# Shaping a nanobody for a helical site on a Rap1a immunity protein

How does a binder grip a surface where charged groups sit right beside greasy ones? This helical site, on a Rap1a immunity protein domain-containing protein from Methylophaga sp., mixes arginine, lysine and acidic side chains with tyrosines and isoleucines. Burying a polar group costs it its water, so a nanobody must supply replacement partners while also fitting the shape.

Target sequence, possibly a single domain: MIGYTVSLDKICLLSLLIMPLTANSASTYSGDSLHKIYLEMRYLYQIGIDIHQRYDFSDPAQISACTFEVGHNATRAKNLIGATNRIEYPDKKALIASAWAVYACSNCKGETSACDSIPEQLKQIRNVIKEQRQTSEKD

Starting nanobody: QVQLVESGGALVQPGGSLRLSCAASGFAVSEYLMRWYRQAPGKEREWVAGMLPGSDRTSYEDSVKGRFTISRDDARNTVYLQMNSLKPEDTAVYYCNVLSDENYWGQGTQVTVSS

Structure prediction before any mutation:
């Protein structure tokens, strides 16, 4: 009986092994991207709580003062929304919705109620990070 | 585990000064929004001062501006409230607060301003 099978390791050797090393995969599978999303969301949430405590958003002059102080964070919030769209996450719709809530919460003309759901999502993100670390340690 | 322990509350005369301390553990005070609140008898807890994460930026309730100063010592992981030119209306229990994904509170420290 003369039958030889070529090992899948020999056939698929370099193309599969190189995939994790590409810089382009960092947009989807970088090891700490969810951790960076958590930190950014927490920071912007804290900004949102602070400005809603200090400014009256029914007063246009106070909206203008608030915008001068923290309006630069709008770019950070938009980048956060983009990052949540690119990352793998169990409940991705909830994650993206929370990034939009953070944008509204940290905006000087946003509704205060936009801030209400963010603490629970931050807790859920932390739990997912813990689970990913535990799974990685087993592998 | 997050813990906040306030100290420094005392009885003082009008015009006097006090420094409150908030010793924190379980997190770094430089990374979070740190705030002081106070609650007078029969009144709701009200915000007094705040310090933004990652910066020296501070904010104050109008009635305490120019009299109170929030600060932090990162090496001791402690937040302070320097209270000068104290008035009887500053009489309250003062609370330290940290905001993460939820609020954490200390036990409070009593400040009484009375002749």
């Amino acid at each position: 009986m003369i039958g030889y099978t070529v090992s899948l390791d020999k056939i698929c050797l370099l193309s599969l092994l190189i995939m994790p090393l590409t810089a382009n995969s960092a947009s989807t599978y970088s090891g700490d991207s969810l951790h960076k999303i958590y930190l950014e969301m927490r920071y912007l949430y804290q900004i949102g709580i602070d400005i809603h405590q200090r400014y009256d958003f029914s007063d246009p002059a106070q909206i203008s003062a608030c915008t001068f102080e923290v309006g630069h964070n709008a770019t950070r919030a938009k980048n956060l929304i983009g990052a949540t769209n690119r990352i793998e996450y169990p409940d991705k719709k909830a994650l993206i919705a929370s990034a939009w809530a953070v944008y509204a919460c940290s905006n000087c003309k946003g509704e205060t109620s936009a801030c209400d759901s963010i603490p629970e999502q931050l807790k859920q993100i932390r739990n997912v990070i813990k689970e990913q670390r535990q799974t990685s340690e087993k592998d | 585990q997050v813990q906040l322990v306030e100290s420094g509350g005392a009885l003082v005369q009008p015009g006097g000064s006090l420094r409150l301390s908030c010793a924190a553990s379980g997190f770094a005070v430089s990374e979070y929004l740190m705030r002081w609140y106070r609650q007078a008898p029969g009144k709701e807890r009200e915000w007094v001062a705040g310090m933004l994460p990652g910066s020296d930026r501070t904010s104050y309730e109008d009635s305490v501006k120019g009299r109170f100063t929030i600060s932090r010592d990162d090496a001791r992981n402690t937040v302070y409230l320097q209270m000068n030119s104290l008035k009887p209306e500053d009489t309250a229990v003062y609370y330290c607060n940290v905001l993460s994904d939820e609020n954490y509170w200390g036990q409070g420290t009593q400040v009484t301003v009375s002749s």

All structures and outcomes here are computed: a predicted interface score judges each design, with no assay involved. Numbering runs sequentially along each chain, without an antibody scheme. Every mutation is in the nanobody and is made on the baseline, the best design so far.

## 1. Arg35 to Ser and Leu99 to Asn

Arg35 in CDR1 hydrogen-bonds to the target's Gln53. Leu99 in CDR3 rests against target Tyr45, Gln46 and Ile49, with a backbone hydrogen bond to Gln46. Predicted affinity decreases sharply, and the baseline stays. No reliable pose emerges. Serine may be too short and asparagine too polar, but their effects cannot be separated.

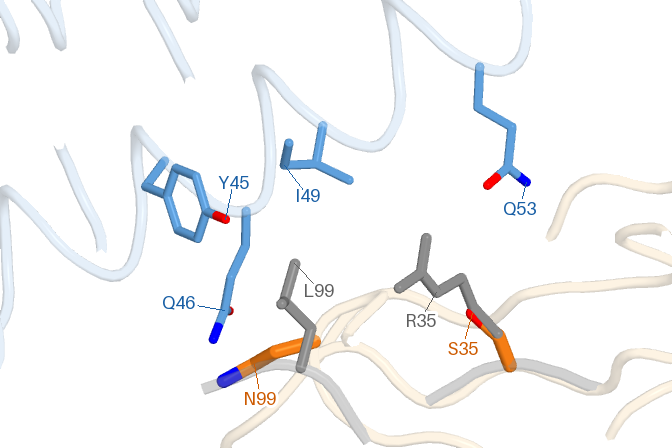
Leu99 to Asn and Arg35 to Ser, overlaid on the earlier pose near target Tyr45, Gln46, Ile49 and Gln53, with old side chains gray, new ones orange and target residues blue. Here and below, any dashes link polar atoms that lie close in one sampled model; some don't hold up in repeat predictions, and the text doesn't count them.

## 2. Leu33 to Pro and Asp101 to Tyr

Leu33 in CDR1 touches the target's Gln46. Asp101 in CDR3 lies against target Leu122 and Lys123 and forms a salt bridge with Arg126. Predicted binding is much weaker, so both mutations are dropped. The complex cannot be placed with confidence. Proline removes a backbone hydrogen-bond donor and tyrosine removes a charge, and either could be costly.

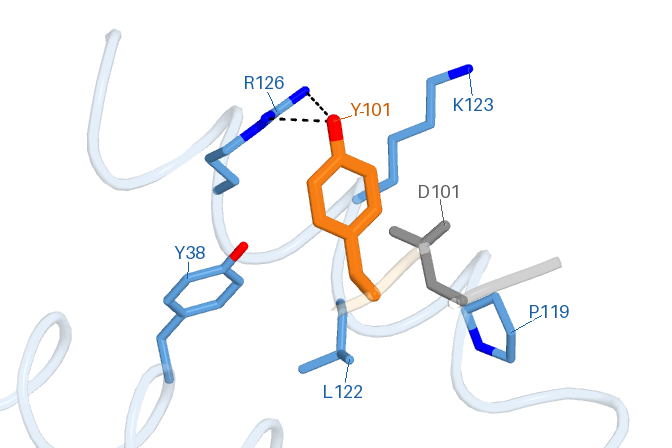
Asp101 to Tyr, with target Tyr38, Pro119, Leu122, Lys123 and Arg126.

## 3. Asp101 to Gln

Here Asp101, the partner of the target's Arg126, changes alone. The design is inferior by the score and is set aside. Its pose is uncertain, but the single mutation is informative: glutamine is polar yet neutral, which suggests that this position needs negative charge.

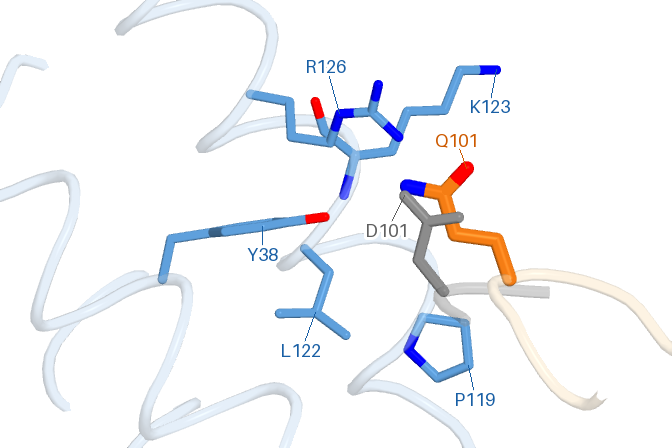
Asp101 to Gln, with target Tyr38, Pro119, Leu122, Lys123 and Arg126.

## 4. Tyr32 to Phe and Gly54 to Asn

Tyr32 in CDR1 packs against the target's Arg42 and hydrogen-bonds to it, while Gly54 in CDR2 has no consistent partner. Predicted affinity increases, and this becomes the baseline. Phe32 keeps the packing without the hydrogen bond, Asn54 finds no steady contact, and the nanobody's Pro53 now meets target Gln46. The hydroxyl seems dispensable, though neither mutation can be credited alone.

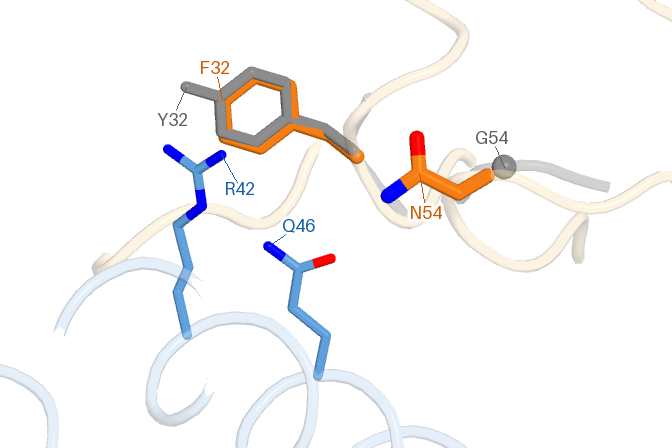
Tyr32 to Phe and Gly54 to Asn, with target Arg42 and Gln46.

## 5. Ser59 to Ile and Ser100 to Gln

Ser59 in CDR2 touches and hydrogen-bonds to the target's Arg54. Ser100 in CDR3 only grazes target Tyr45 and Gln46. This is expected to be a far weaker binder, and the baseline holds. No dependable pose is found. Isoleucine cannot offer serine's side-chain hydrogen bond, and either larger residue might crowd the interface.

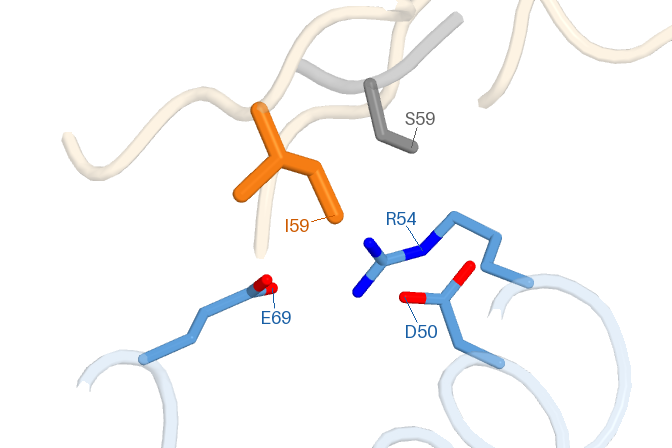
Ser59 to Ile, with target Asp50, Arg54 and Glu69.

## 6. Pro53 to Ser and Ser100 to Met

Pro53 in CDR2 sits against the target's Tyr43 and Gln46, while Ser100 remains at the fringe of contact. The score marks the pair as greatly inferior, and neither is kept. The model settles on no convincing pose. Losing proline may loosen CDR2, although methionine could also be responsible.

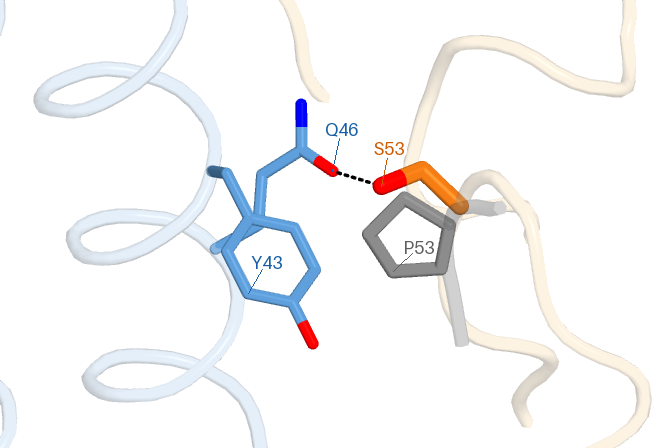
Pro53 to Ser, with target Tyr43 and Gln46.

## 7. Pro53 to Leu and Ser100 to Asp

The same positions change: Pro53, against target Tyr43 and Gln46, and Ser100, skimming Tyr45 and Gln46. Predicted affinity decreases steeply, leaving the baseline in place.

Leu53 retains only target Tyr43, and Asp100 brushes Tyr45. The nanobody gains a backbone hydrogen bond from Glu31 to target Arg42 and a salt bridge from Arg35 to target Asp50. However, its Trp47, Leu52 and Ser59 lose their packing on target Gln53, Asp50 and Arg54, respectively. Such scattered changes suggest that the whole binder shifts.

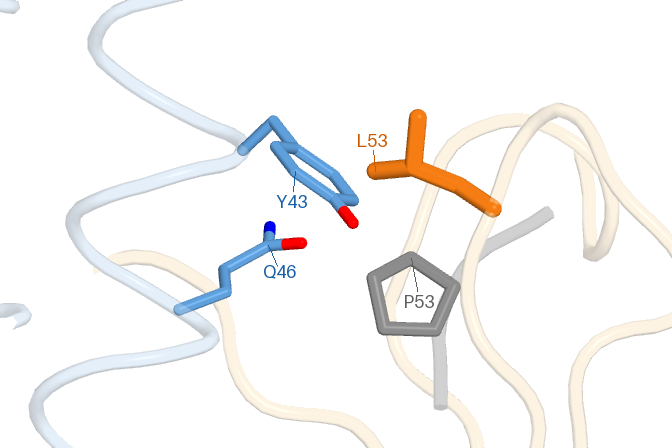
Pro53 to Leu, with target Tyr43 and Gln46.

## 8. Glu31 to His and Asp101 to Ser

Glu31 in CDR1 lightly touches the target's Arg42 and Gln46. Asp101 contacts target Pro119, Leu122 and Lys123 and pairs with Arg126. Predicted binding is far weaker, and the design is discarded. There is no trustworthy pose, but removing the acid at 101 is a plausible cause, given design 3.

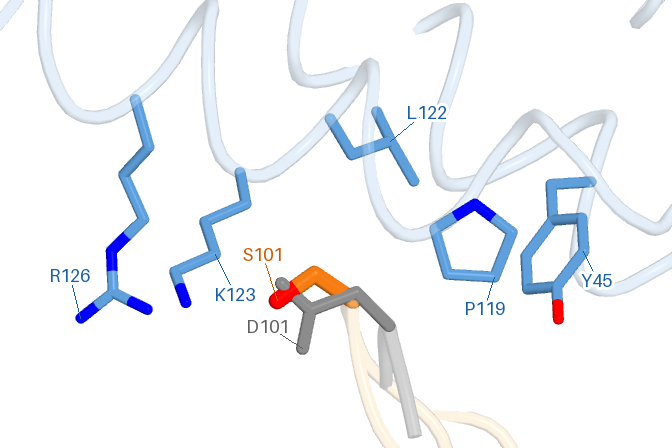
Asp101 to Ser, with target Tyr45, Pro119, Leu122, Lys123 and Arg126.

## 9. Ser100 to Thr and Asp101 to Glu

Ser100 makes glancing contact with the target's Tyr45 and Gln46, and Asp101 holds the salt bridge to target Arg126. The result is expected to be a stronger binder, so both mutations enter the baseline. Thr100 stays peripheral. Glu101 preserves the salt bridge and packing and adds a hydrogen bond to target Tyr38. Keeping the charge while extending its reach probably helps, though threonine may contribute.

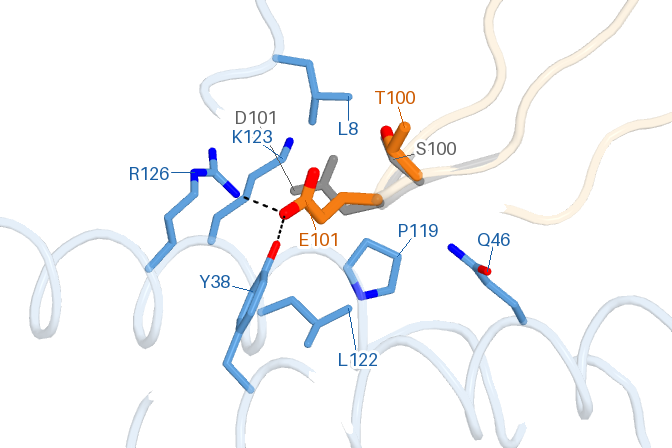
Asp101 to Glu and Ser100 to Thr, with the old binder overlaid on the new pose near target Tyr38, Gln46, Pro119, Leu122, Lys123 and Arg126.

## 10. Phe27 to Val and Glu102 to Asp

Phe27 in CDR1 has no stable target contact. Glu102 in CDR3 packs on the target's Lys123 and forms a salt bridge with it. This design is superior by the score and becomes the baseline. Asp102 keeps the bridge but loses the packing, and Val27 still lacks a partner. The nanobody's Arg57 gains a hydrogen bond to the backbone of target Glu69. These contacts do not clearly explain the gain.

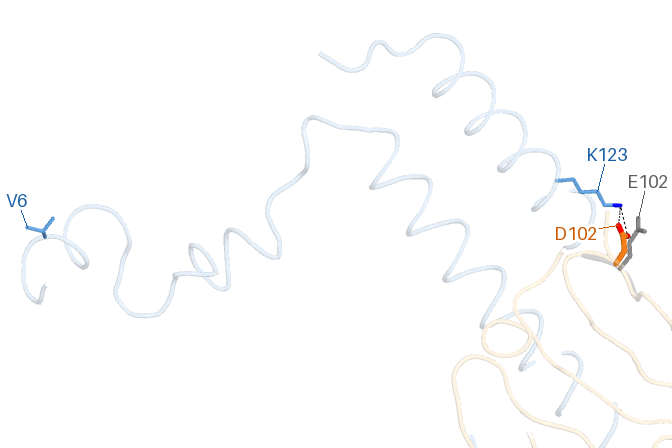
Glu102 to Asp, with target Val6 and Lys123.

## 11. Pro53 to Val and Arg57 to Glu

Pro53 rests on the target's Tyr43. Arg57 in CDR2 engages target Glu69 through a salt bridge and a hydrogen bond to its backbone. A large decrease in predicted affinity follows, and the baseline stands. Val53 touches target Tyr43 and Gln46, but Glu57 puts negative charge beside Glu69, and the nanobody's Leu33 loses its backbone hydrogen bond to Gln46. Repulsion probably hurts, and so may losing proline.

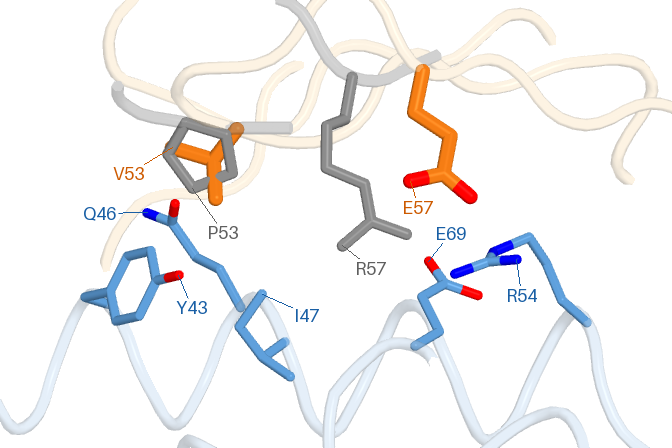
Pro53 to Val and Arg57 to Glu, with target Tyr43, Gln46, Ile47, Arg54 and Glu69.

## 12. Leu99 to Trp and Glu101 to Tyr

Leu99 contacts the target's Tyr45, Gln46 and Ile49, while Glu101 links target Tyr38 and Arg126. Predicted binding is much weaker, and neither mutation is retained. Trp99 packs on Tyr45 and Ile49 and hydrogen-bonds to Tyr45, but gives up Gln46. Tyr101 still packs and hydrogen-bonds to Tyr38, yet cannot form the salt bridge. Aromatic bulk apparently fails to replace the lost interactions.

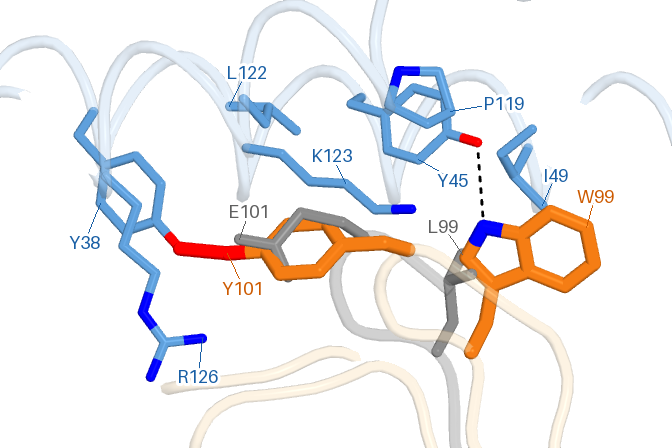
Glu101 to Tyr and Leu99 to Trp, with target Tyr38, Tyr45, Ile49, Pro119, Leu122, Lys123 and Arg126.

## 13. Glu31 to Gln and Pro53 to Ser

Glu31 skims the target's Arg42 and Gln46, and Pro53 lies on target Tyr43. By the score this design is far inferior, so the baseline is unchanged. Gln31 remains marginal, while Ser53 trades Tyr43 for a hydrogen bond to Gln46. The nanobody's Leu52 also reaches target Gln46, but its Leu99 loses that residue and its Leu33 leaves target Asp50. Since leucine and valine also accompany large losses at 53, proline's rigidity may matter more than greasiness alone.

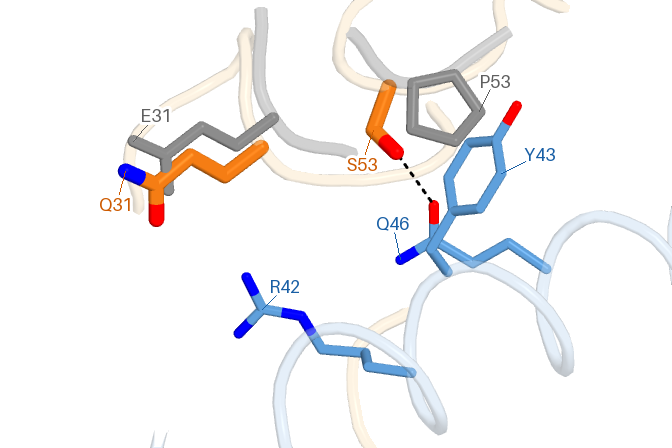
Pro53 to Ser and Glu31 to Gln, with target Arg42, Tyr43 and Gln46.

## 14. Arg57 to Tyr and Asp102 to Gln

Arg57 and Asp102 form salt bridges with the target's Glu69 and Lys123, respectively. Predicted affinity decreases, and the pair is dropped. Tyr57 packs on and hydrogen-bonds to Glu69, Gln102 hydrogen-bonds to Lys123, and the nanobody's Pro53 regains target Gln46. Neutral partners seem to be only partial substitutes for charged ones at one or both positions.

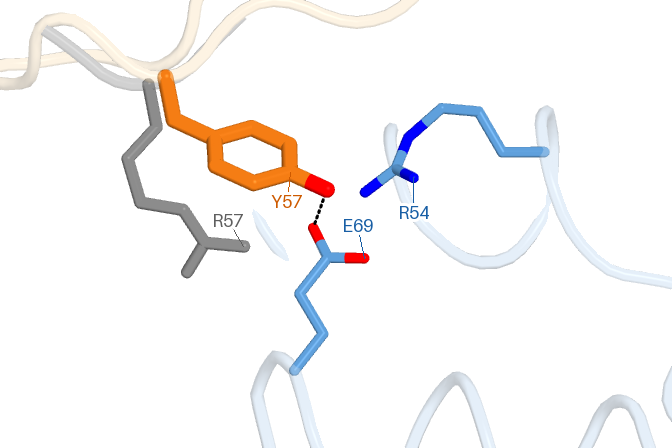
Arg57 to Tyr, with target Arg54 and Glu69.

## 15. Phe32 to Thr and Ser59 to Asp

Phe32 lies against the target's Arg42, and Ser59 against target Arg54. The variant is expected to be a much weaker binder and is not kept. Asp59 gains a salt bridge to Arg54, but Thr32 leaves Arg42 and merely brushes Gln46. The nanobody's Leu33 also loses its backbone hydrogen bond to Gln46. Removing the ring may cost more than the new charge pair returns.

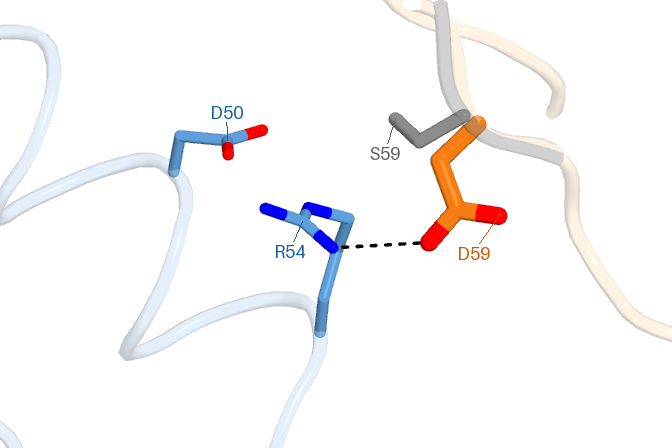
Ser59 to Asp, with target Asp50 and Arg54.

## 16. Phe32 to His

Phe32, which packs on the target's Arg42, is the only residue changed. Predicted binding is stronger, making this the baseline. His32 contacts both Arg42 and Gln46, and the nanobody's Thr100 gains a backbone hydrogen bond to target Gln46. The gain belongs to histidine, probably because a compact, polar ring suits these polar neighbors.

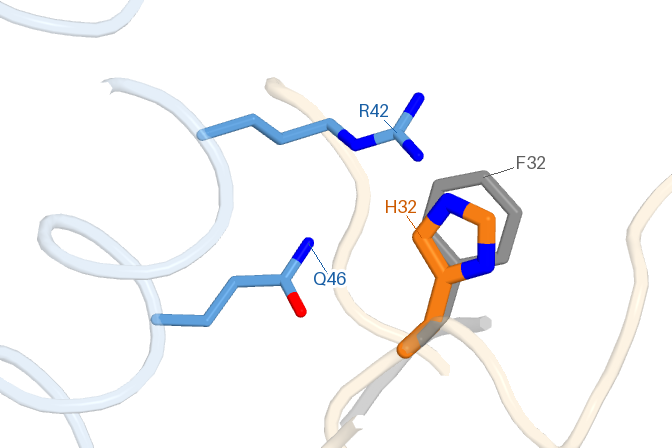
Phe32 to His, with target Arg42 and Gln46.

## 17. Arg35 to Ala and Asp102 to Met

Arg35 hydrogen-bonds to the target's Gln53, and Asp102 pairs with target Lys123. Predicted affinity decreases greatly, so the baseline remains. No pose is predicted with confidence. Neither new side chain can reproduce its predecessor's polar interaction, which plausibly explains the loss.

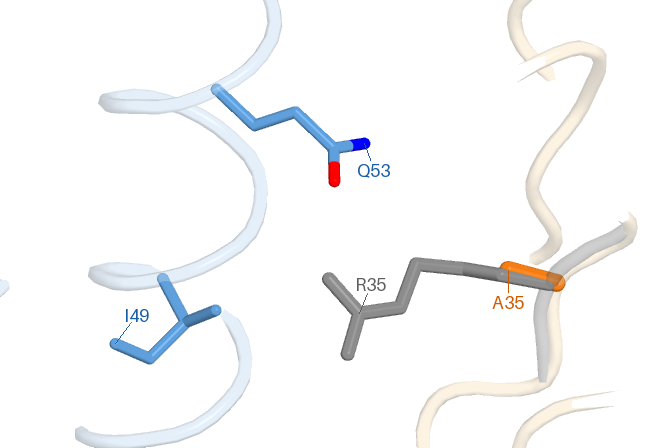
Arg35 to Ala, overlaid on the earlier pose near target Ile49 and Gln53.

## 18. His32 to Tyr and Arg35 to Tyr

His32 touches the target's Arg42 and Gln46, while Arg35 bonds to target Gln53. The design proves far inferior by the score, and both mutations are dropped. Tyr32 packs on and hydrogen-bonds to Arg42 but loses Gln46. Tyr35 packs on Gln53 and hydrogen-bonds to target Asp50. The nanobody's Tyr37, Pro53 and Leu99 lose contacts with target Gln53, Ile47 and Gln46, respectively. Because the starting design accommodates Tyr32, Tyr35 is the likelier disruptor.

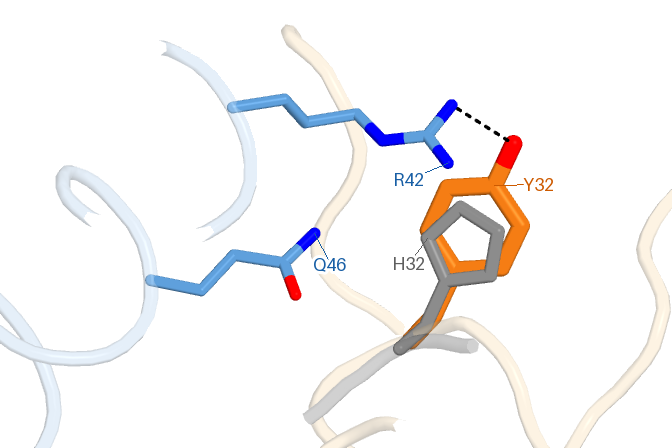
His32 to Tyr, with target Arg42 and Gln46.

## What this target wants from a binder

Design 16 is the best overall and is far superior to the start by the score, with a confidently predicted interface. It carries Val27, His32, Asn54, Thr100, Glu101 and Asp102.

Final nanobody: QVQLVESGGALVQPGGSLRLSCAASGVAVSEHLMRWYRQAPGKEREWVAGMLPNSDRTSYEDSVKGRFTISRDDARNTVYLQMNSLKPEDTAVYYCNVLTEDNYWGQGTQVTVSS

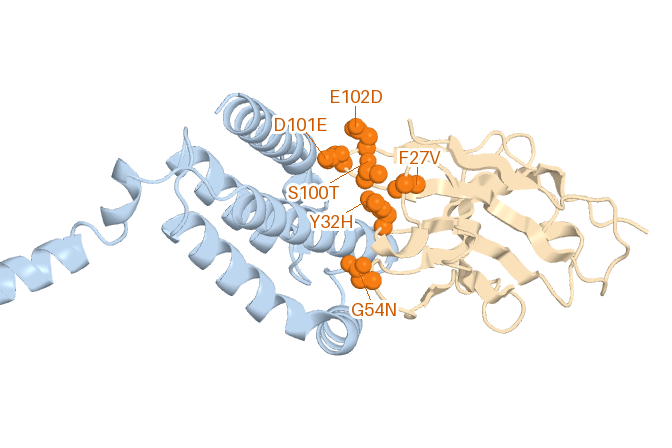
The final complex, with the target pale blue, the nanobody pale orange and side chains that differ from the start as orange spheres.

The predictions favor an acidic CDR3, with nanobody Glu101 reaching target Arg126 and Tyr38, and Asp102 pairing with target Lys123. They also favor a compact ring at nanobody position 32, best of all histidine, against target Arg42 and Gln46. That glutamine is a hub, making backbone hydrogen bonds with the nanobody's Leu33, Leu99 and Thr100.

Elsewhere the predictions favor keeping the original nanobody residues. Leu99 covers target Tyr45 and Ile49, Pro53 meets target Tyr43 and Ile47, and Arg35 bonds to target Gln53. Arg57 lies against target Glu69, although the final model shows only packing there, and the small, polar Ser59 meets target Arg54. The nanobody's Tyr37, Trp47 and Leu52 also contact the target but are untested.

The predictions argue against neutralizing position 101 or 102, placing an acid at 57, or replacing Arg35, Pro53 or Leu99. Apart from the result at 101, these warnings rest on paired mutations and are less certain. They also argue against accepting a new hydrogen bond or salt bridge that comes at the expense of the surrounding fit.